# An antibody Fv against PqqD, swap by swap

The surface that this binder covered on bacterial coenzyme PQQ synthesis protein D (PqqD) took in the N-terminus, a short loop and neighbouring helices, with a mixture of charged, polar and hydrophobic side chains. All structures and binding effects described here were predicted by computer, and none was measured in a laboratory.

Target sequence: MQTERLKTLAISDSGFIFDPSSGDTFNTNDIGIQIINLLKQGKDFNDIMDQLIEDYEVTENELEADLRDYIQTLKNYHMV

Starting Fv: VH: QVQLQESGPGLVKPSETLSLTCTVSGFPVRTVDWHWVRQAPGKGLEWLGVIDVLEDTEYNTPFTSRLTISVDTSKNQFSLKLSSVTAADTAVYYCARLSEQAFDHWGQGTLVTVSS VL: EIVLTQSPDFQSVTPKEKVTITCRASQSVSDLLHWYQQKPDQSPKLLIKHASTLQSGIPSRFSGSGSGTDFTLTINSLEAEDAATYYCQQSLEWPLTFGQGTKLEIK

Numbering runs sequentially along each chain. Binder residues are labelled heavy or light, and all others belong to the target.

At the start, heavy CDR-H2 lay against the helices around Phe45, Arg68 and Lys75, while heavy Asp33 and light Trp94 met the N-terminal Met1 and Gln2. Each trial altered the best design so far, called the incumbent, and was compared with it.

## Trial 1: heavy S99N and light E93H

Heavy Ser99 in CDR-H3 grazed Asp44, and light Glu93 in CDR-L3 grazed Gln2. Introducing both swaps left predicted affinity about the same, and neither was kept. Heavy Asn99 brushed Asp44 and Asp47, and light His93 brushed Gln2, so both probably remained too peripheral to matter.

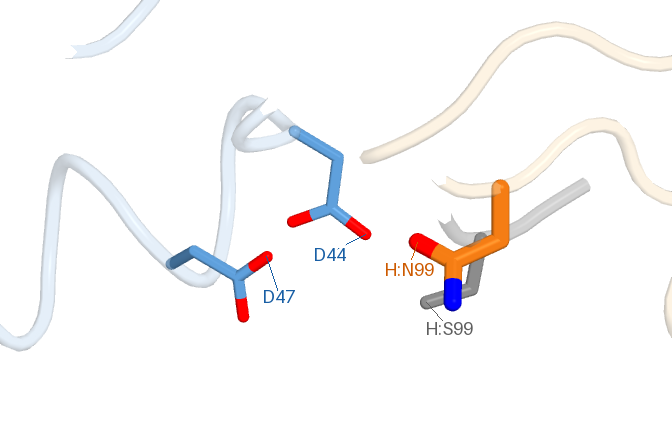
Heavy S99N beside target Asp44 and Asp47, with the old side chain gray, the new one orange and target residues blue. In every panel, a dashed line is a polar contact in that particular model; a bond that most other predictions lack is treated as absent in the text.

## Trial 2: heavy D33N and E100K

Heavy Asp33 in CDR-H1 hydrogen-bonded to the Met1 backbone, while heavy Glu100 in CDR-H3 just reached Gly42. The variant gave a large predicted affinity loss and was dropped. It could not be placed reliably on the target. An acid may suit the positively charged N-terminus, but either swap could have been responsible.

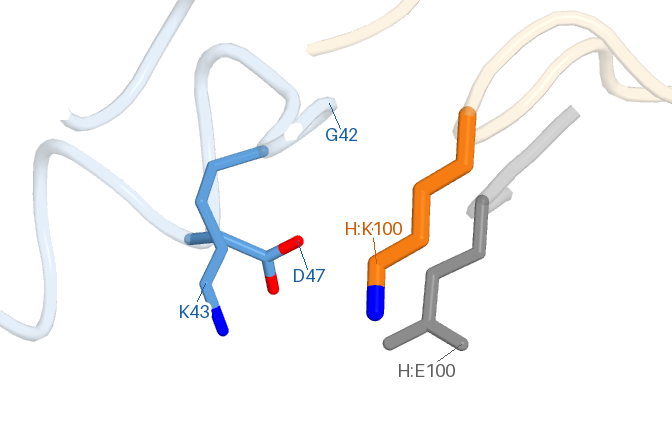
Heavy E100K with target Gly42, Lys43 and Asp47.

## Trial 3: heavy L54F

Heavy Leu54 in CDR-H2 nestled among Arg68, Ile71, Gln72 and Lys75. In the prediction, the L54F variant looked like a worse binder than the incumbent, which stayed. No dependable binding geometry emerged. A rigid ring may fit this helical patch less well than leucine does.

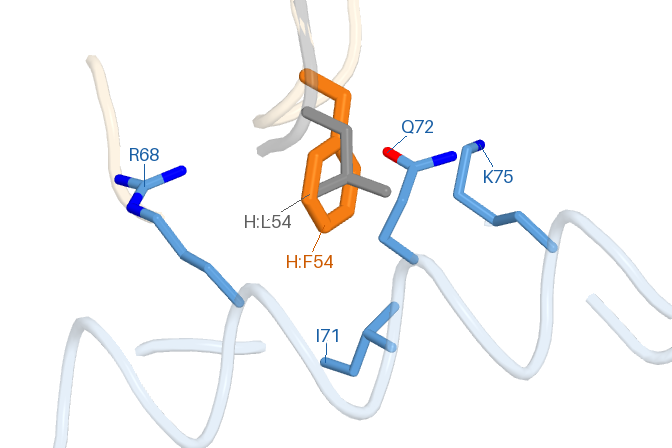
Heavy L54F with target Arg68, Ile71, Gln72 and Lys75.

## Trial 4: heavy D52L

Heavy Asp52 in CDR-H2 formed a salt bridge with Lys75. Introducing D52L sharply decreased predicted affinity, and the swap was discarded. The modelled complex was uncertain, but leucine cannot pair with a lysine's charge, so losing the bridge was a likely cause.

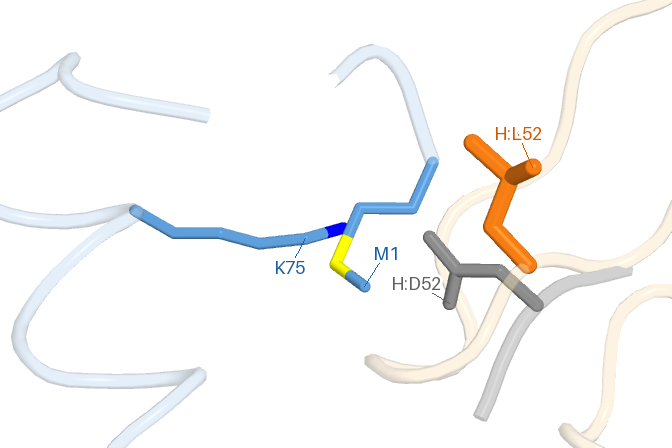
Heavy D52L, overlaid on the earlier design's pose, with target Met1 and Lys75.

## Trial 5: light E93S

Light Glu93 made only glancing contact with Gln2. The E93S variant came out at predicted parity, leaving the incumbent in place. Light Ser93 was equally marginal, which suggested, as histidine had, that this side chain contributed little.

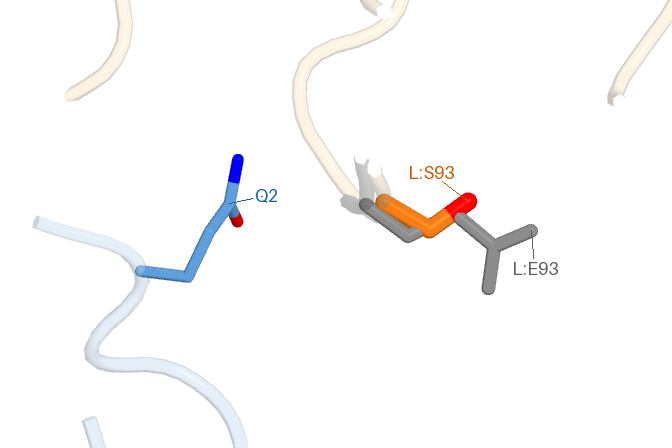
Light E93S near target Gln2, with the old binder overlaid on the new pose.

## Trial 6: heavy V53G and L54V

Heavy Val53 in CDR-H2 rested on Phe45 and hydrogen-bonded through its backbone to Arg68, while heavy Leu54 covered the patch around Ile71. The variant looked like a far worse binder in the model and was rejected. Its position on the target was unresolved. Shortening both side chains plausibly removed hydrophobic packing, and glycine may have loosened the loop.

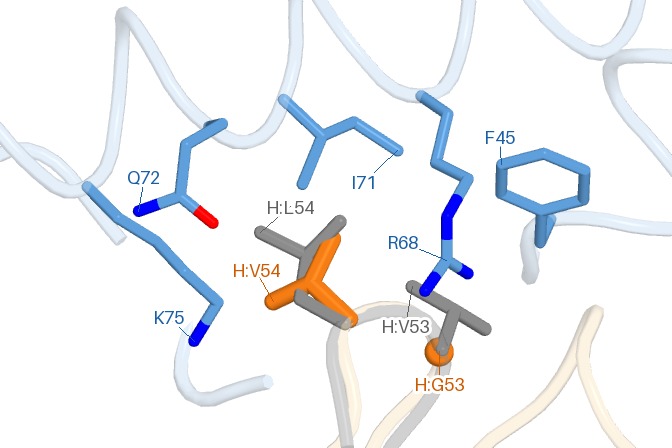
Heavy V53G and L54V with target Phe45, Arg68, Ile71, Gln72 and Lys75.

## Trial 7: heavy T31R

Heavy Thr31 in CDR-H1 skimmed Phe45 and Asn46. Introducing T31R greatly increased predicted affinity, and this variant became the incumbent.

Heavy Arg31 lay against Phe45, Asn46 and Met49, hydrogen-bonded to Asn46 both backbone to backbone and through its side chain, and formed salt bridges with Glu60 and Glu64. Elsewhere, heavy Glu100 gained a bridge to Lys43 but approached the like-charged Asp47. Closer seating of the loop on Phe45 and Asn46 probably helped, although this trial could not separate fit from charge.

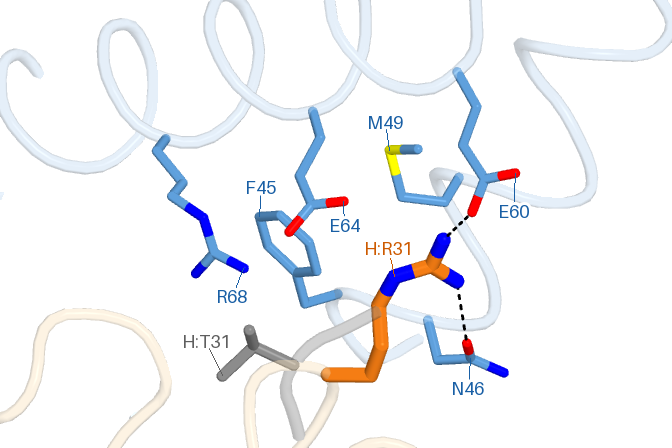
Heavy T31R with target Phe45, Asn46, Met49, Glu60 and Glu64.

## Trial 8: heavy R31V and V53G

Heavy Arg31 and heavy Val53 both touched Phe45, alongside their respective bonds to Asn46 and Arg68. The result was a large predicted loss, and the incumbent stood. No trustworthy complex was obtained. Thinner packing around Phe45 was a possible reason, but neither swap was tested alone.

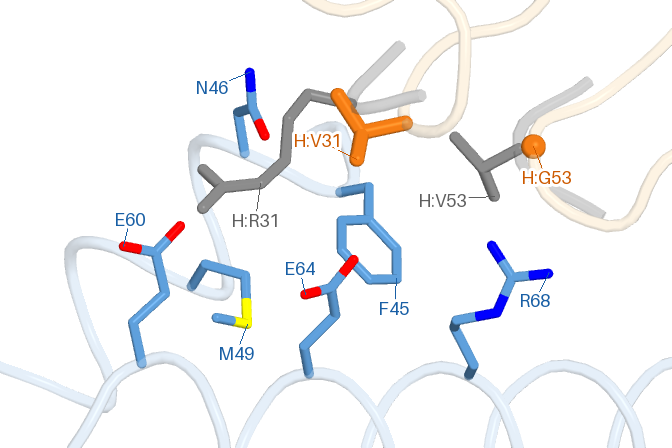
Heavy R31V and V53G with target Phe45, Asn46, Glu60, Glu64 and Arg68.

## Trial 9: heavy F27S and R31D

Heavy Phe27 in CDR-H1 leaned on Asn46, and heavy Arg31 reached Glu60 and Glu64. As modelled, the variant looked much weaker than the incumbent and was set aside. Heavy Ser27 made no lasting contact. Heavy Asp31 still met Phe45 and Asn46 and paired with Arg68, but sat close to Glu64. Repulsion and lost packing may both have contributed.

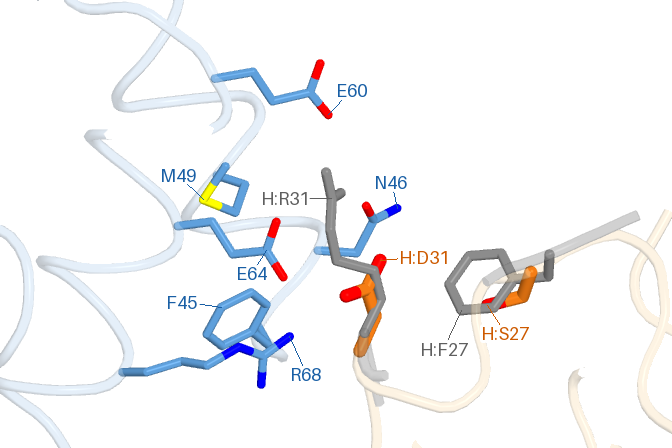
Heavy F27S and R31D with target Phe45, Asn46, Glu64 and Arg68.

## Trial 10: heavy D56T and light L92I

Heavy Asp56 in CDR-H2 made a salt bridge to Lys75, and light Leu92 in CDR-L3 lay against Glu4. Introducing the pair decreased predicted affinity, so neither was kept. Light Ile92 retained its contact and heavy Gln101 gained a hydrogen bond to the Met1 backbone, but heavy Thr56 hardly reached Lys75. The missing bridge offered a plausible explanation, though it was not isolated.

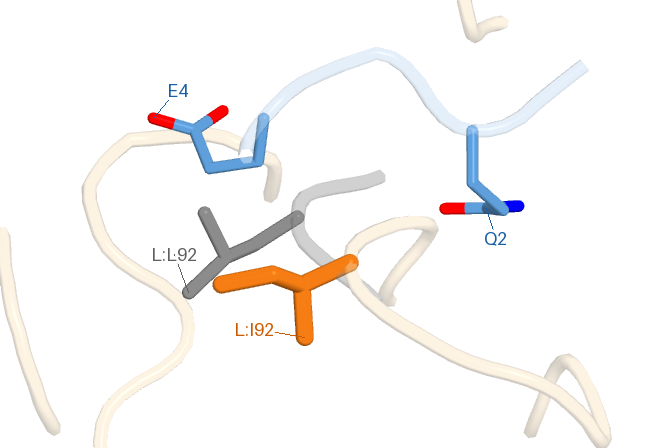
Light L92I with target Gln2 and Glu4.

## Trial 11: light L92Y

Light Leu92, resting on Glu4, was next changed alone. The L92Y variant gave predicted parity and was not adopted. Light Tyr92 made the same contact, suggesting room for a ring but no benefit from one.

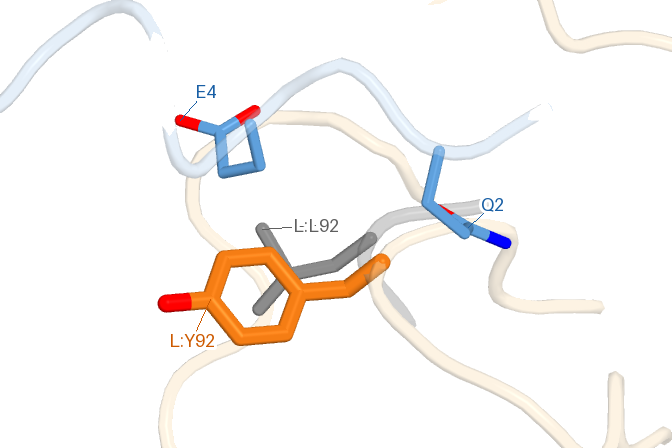
Light L92Y with target Gln2 and Glu4.

## Trial 12: heavy L54Y and light L32T

Heavy Leu54 sat between Arg68 and Lys75, and light Leu32 in CDR-L1 touched Glu4. The variant looked like a far worse binder in the prediction and was dropped. Its placement was unreliable. The result echoed the earlier ring at heavy position 54, although the light swap may also have hurt.

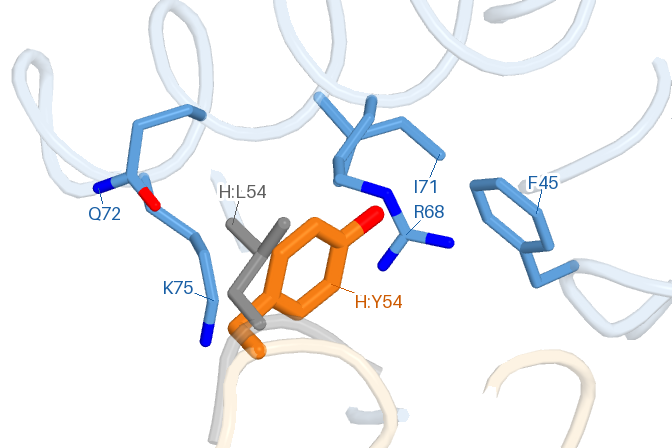
Heavy L54Y with target Phe45, Arg68, Ile71, Gln72 and Lys75.

## Trial 13: heavy V53L and light L32D

Heavy Val53 contacted Phe45 and Arg68, while light Leu32 contacted Glu4. Introducing these swaps greatly decreased computed affinity, and the incumbent remained.

Heavy Leu53 kept those contacts and added Ile71, while light Asp32 put a negative charge beside Glu4. Despite new packing on Met1 and Lys75, heavy Arg31 lost its backbone bond to Asn46 and its contact with Met49, and heavy Leu54 left Arg68. Repulsion, a shifted fit or both could have been at work.

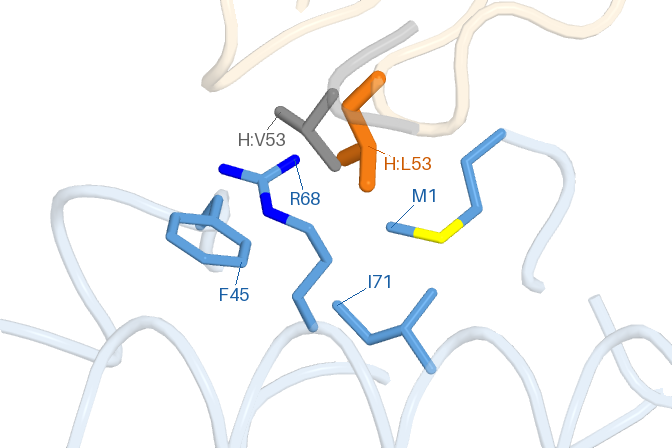
Heavy V53L with target Met1, Phe45, Arg68 and Ile71.

## Trial 14: heavy R31L

Heavy Arg31 combined packing around Phe45 and Asn46 with salt bridges to Glu60 and Glu64. The R31L variant showed predicted parity, so arginine stayed. Heavy Leu31 lacked the bridges but preserved that packing and the backbone bond to Asn46. This implied that the advantage over threonine owed more to fit than to charge. Exposed salt bridges often add little, because water competes for both partners.

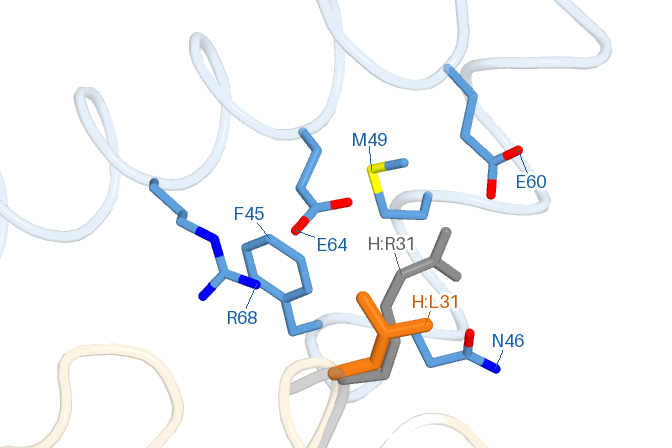
Heavy R31L with target Phe45, Asn46, Met49, Glu60 and Glu64.

## Trial 15: heavy F27S and D33W

Heavy Phe27 touched Asn46, and heavy Asp33 bonded to the Met1 backbone. The modelled variant looked like a much poorer binder and was discarded. No convincing arrangement was found. Each position had already figured in a large predicted loss, also in a pair, so their separate roles remained open.

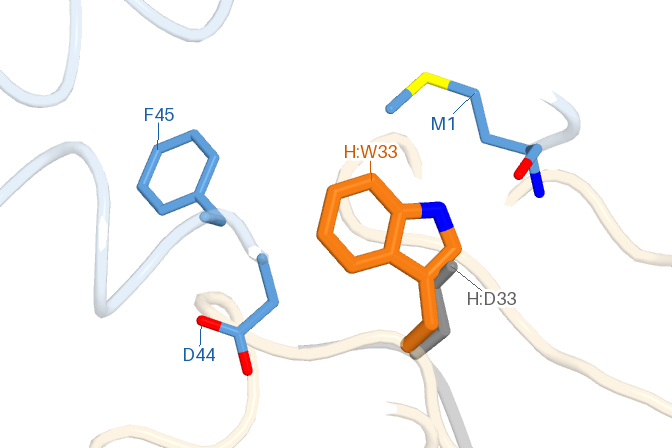
Heavy D33W with target Met1, Asp44 and Phe45.

## Trial 16: light S91A and W94Y

In CDR-L3, light Ser91 grazed Gln2 and light Trp94 lay against it. Introducing both swaps increased predicted affinity, giving a new incumbent. Light Ala91 had no persistent contact, whereas light Tyr94 touched Met1 and Gln2 and hydrogen-bonded to the Met1 backbone. Heavy Gln101 also gained a hydrogen bond to Glu4. The pair probably improved the fit around the N-terminus, where a smaller, hydroxyl-bearing ring could both pack and bond.

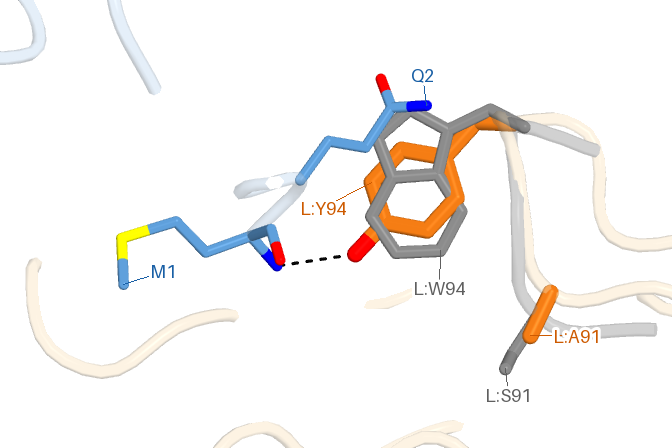
Light S91A and W94Y with target Met1 and Gln2.

## Trial 17: heavy L98E and light A91S

Neither heavy Leu98 in CDR-H3 nor light Ala91 engaged the target consistently. The variant brought a predicted affinity gain and became the incumbent.

Heavy Glu98 hydrogen-bonded to the Met1 backbone, and the restored light Ser91 bonded through its backbone to Gln2. Heavy Arg31 added a bridge to Asp50, and heavy Glu100 gained contacts with Asp44 and Asp47. In exchange, heavy Val32 left Asp44, and the bonds from heavy Gln101 to Glu4 and light Tyr94 to Met1 disappeared. Another acid near the N-terminus may have helped, but the gain belonged to the pair.

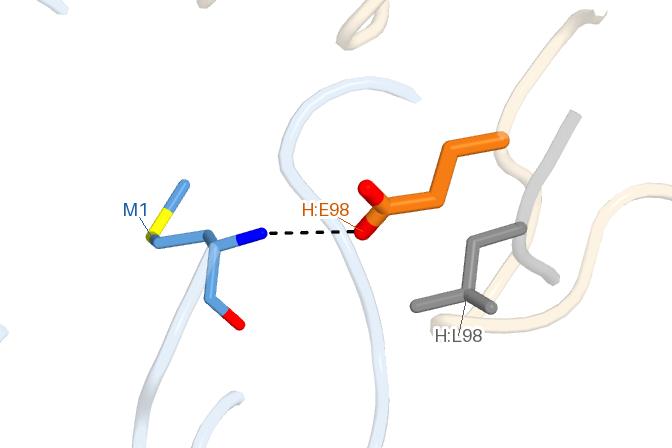
Heavy L98E with target Met1.

## Trial 18: heavy R30Y and R31K

In CDR-H1, heavy Arg30 bridged to Glu60 and Glu64 and bonded through its backbone to Arg68. Heavy Arg31 shared those glutamates and touched Phe45, Asn46, Met49 and Asp50. The variant looked far worse than the incumbent in predicted binding and was rejected.

Heavy Tyr30 merely rested on Glu64. Heavy Lys31 retained only Asn46 and Glu60 as partners, and heavy Glu100 lost its packing on Asp47. Giving up charge pairing and the Phe45 contact together may have been too costly.

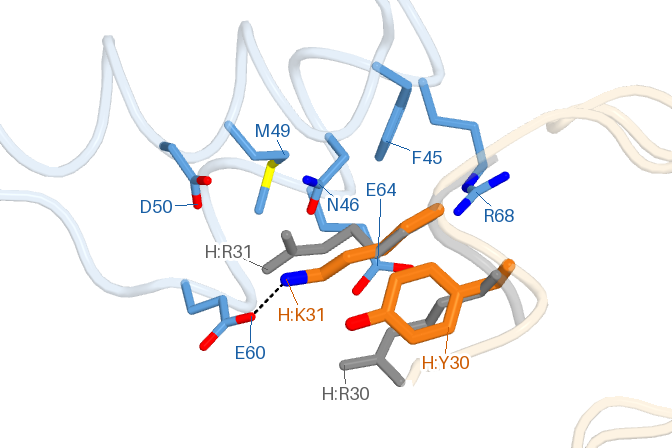
Heavy R30Y and R31K with target Phe45, Asn46, Asp50, Glu60 and Glu64.

## The best design

The variant from trial 17 ranked highest, with predicted binding far better than that of the starting Fv. It carried heavy T31R, heavy L98E and light W94Y, light position 91 having returned to serine.

Final Fv: VH: QVQLQESGPGLVKPSETLSLTCTVSGFPVRRVDWHWVRQAPGKGLEWLGVIDVLEDTEYNTPFTSRLTISVDTSKNQFSLKLSSVTAADTAVYYCARESEQAFDHWGQGTLVTVSS VL: EIVLTQSPDFQSVTPKEKVTITCRASQSVSDLLHWYQQKPDQSPKLLIKHASTLQSGIPSRFSGSGSGTDFTLTINSLEAEDAATYYCQQSLEYPLTFGQGTKLEIK

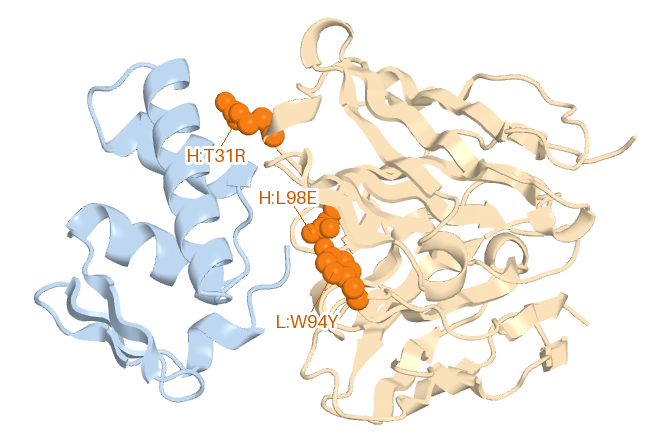
The whole final complex, with the target pale blue, the binder pale orange and side chains that differ from the start as orange spheres.

## What PqqD wanted from a binder

On the helices, the predictions favored aliphatic side chains flanked by acids: heavy Val53 on Phe45, heavy Leu54 by Ile71, and heavy Asp52 and heavy Asp56 paired with Lys75. At heavy position 31 they favored a residue that settled onto Phe45 and Asn46, with arginine and leucine about equal. Heavy Arg30 supplied a complementary charge for Glu60 and Glu64.

At the N-terminus, the favored design offered hydrogen-bonding partners, notably heavy Asp33 and heavy Glu98 for Met1 and light Tyr94 for Gln2, although all were tested only in paired swaps. Light positions 92 and 93 and heavy position 99 appeared more tolerant.

The clearest things to avoid were a phenyl ring at heavy position 54 and a hydrophobic replacement for heavy Asp52. With less certainty about individual causes, the predictions also argued against shrinking the hydrophobic residues of CDR-H2, replacing both CDR-H1 arginines at once, and placing acids beside target Glu4 or Glu64.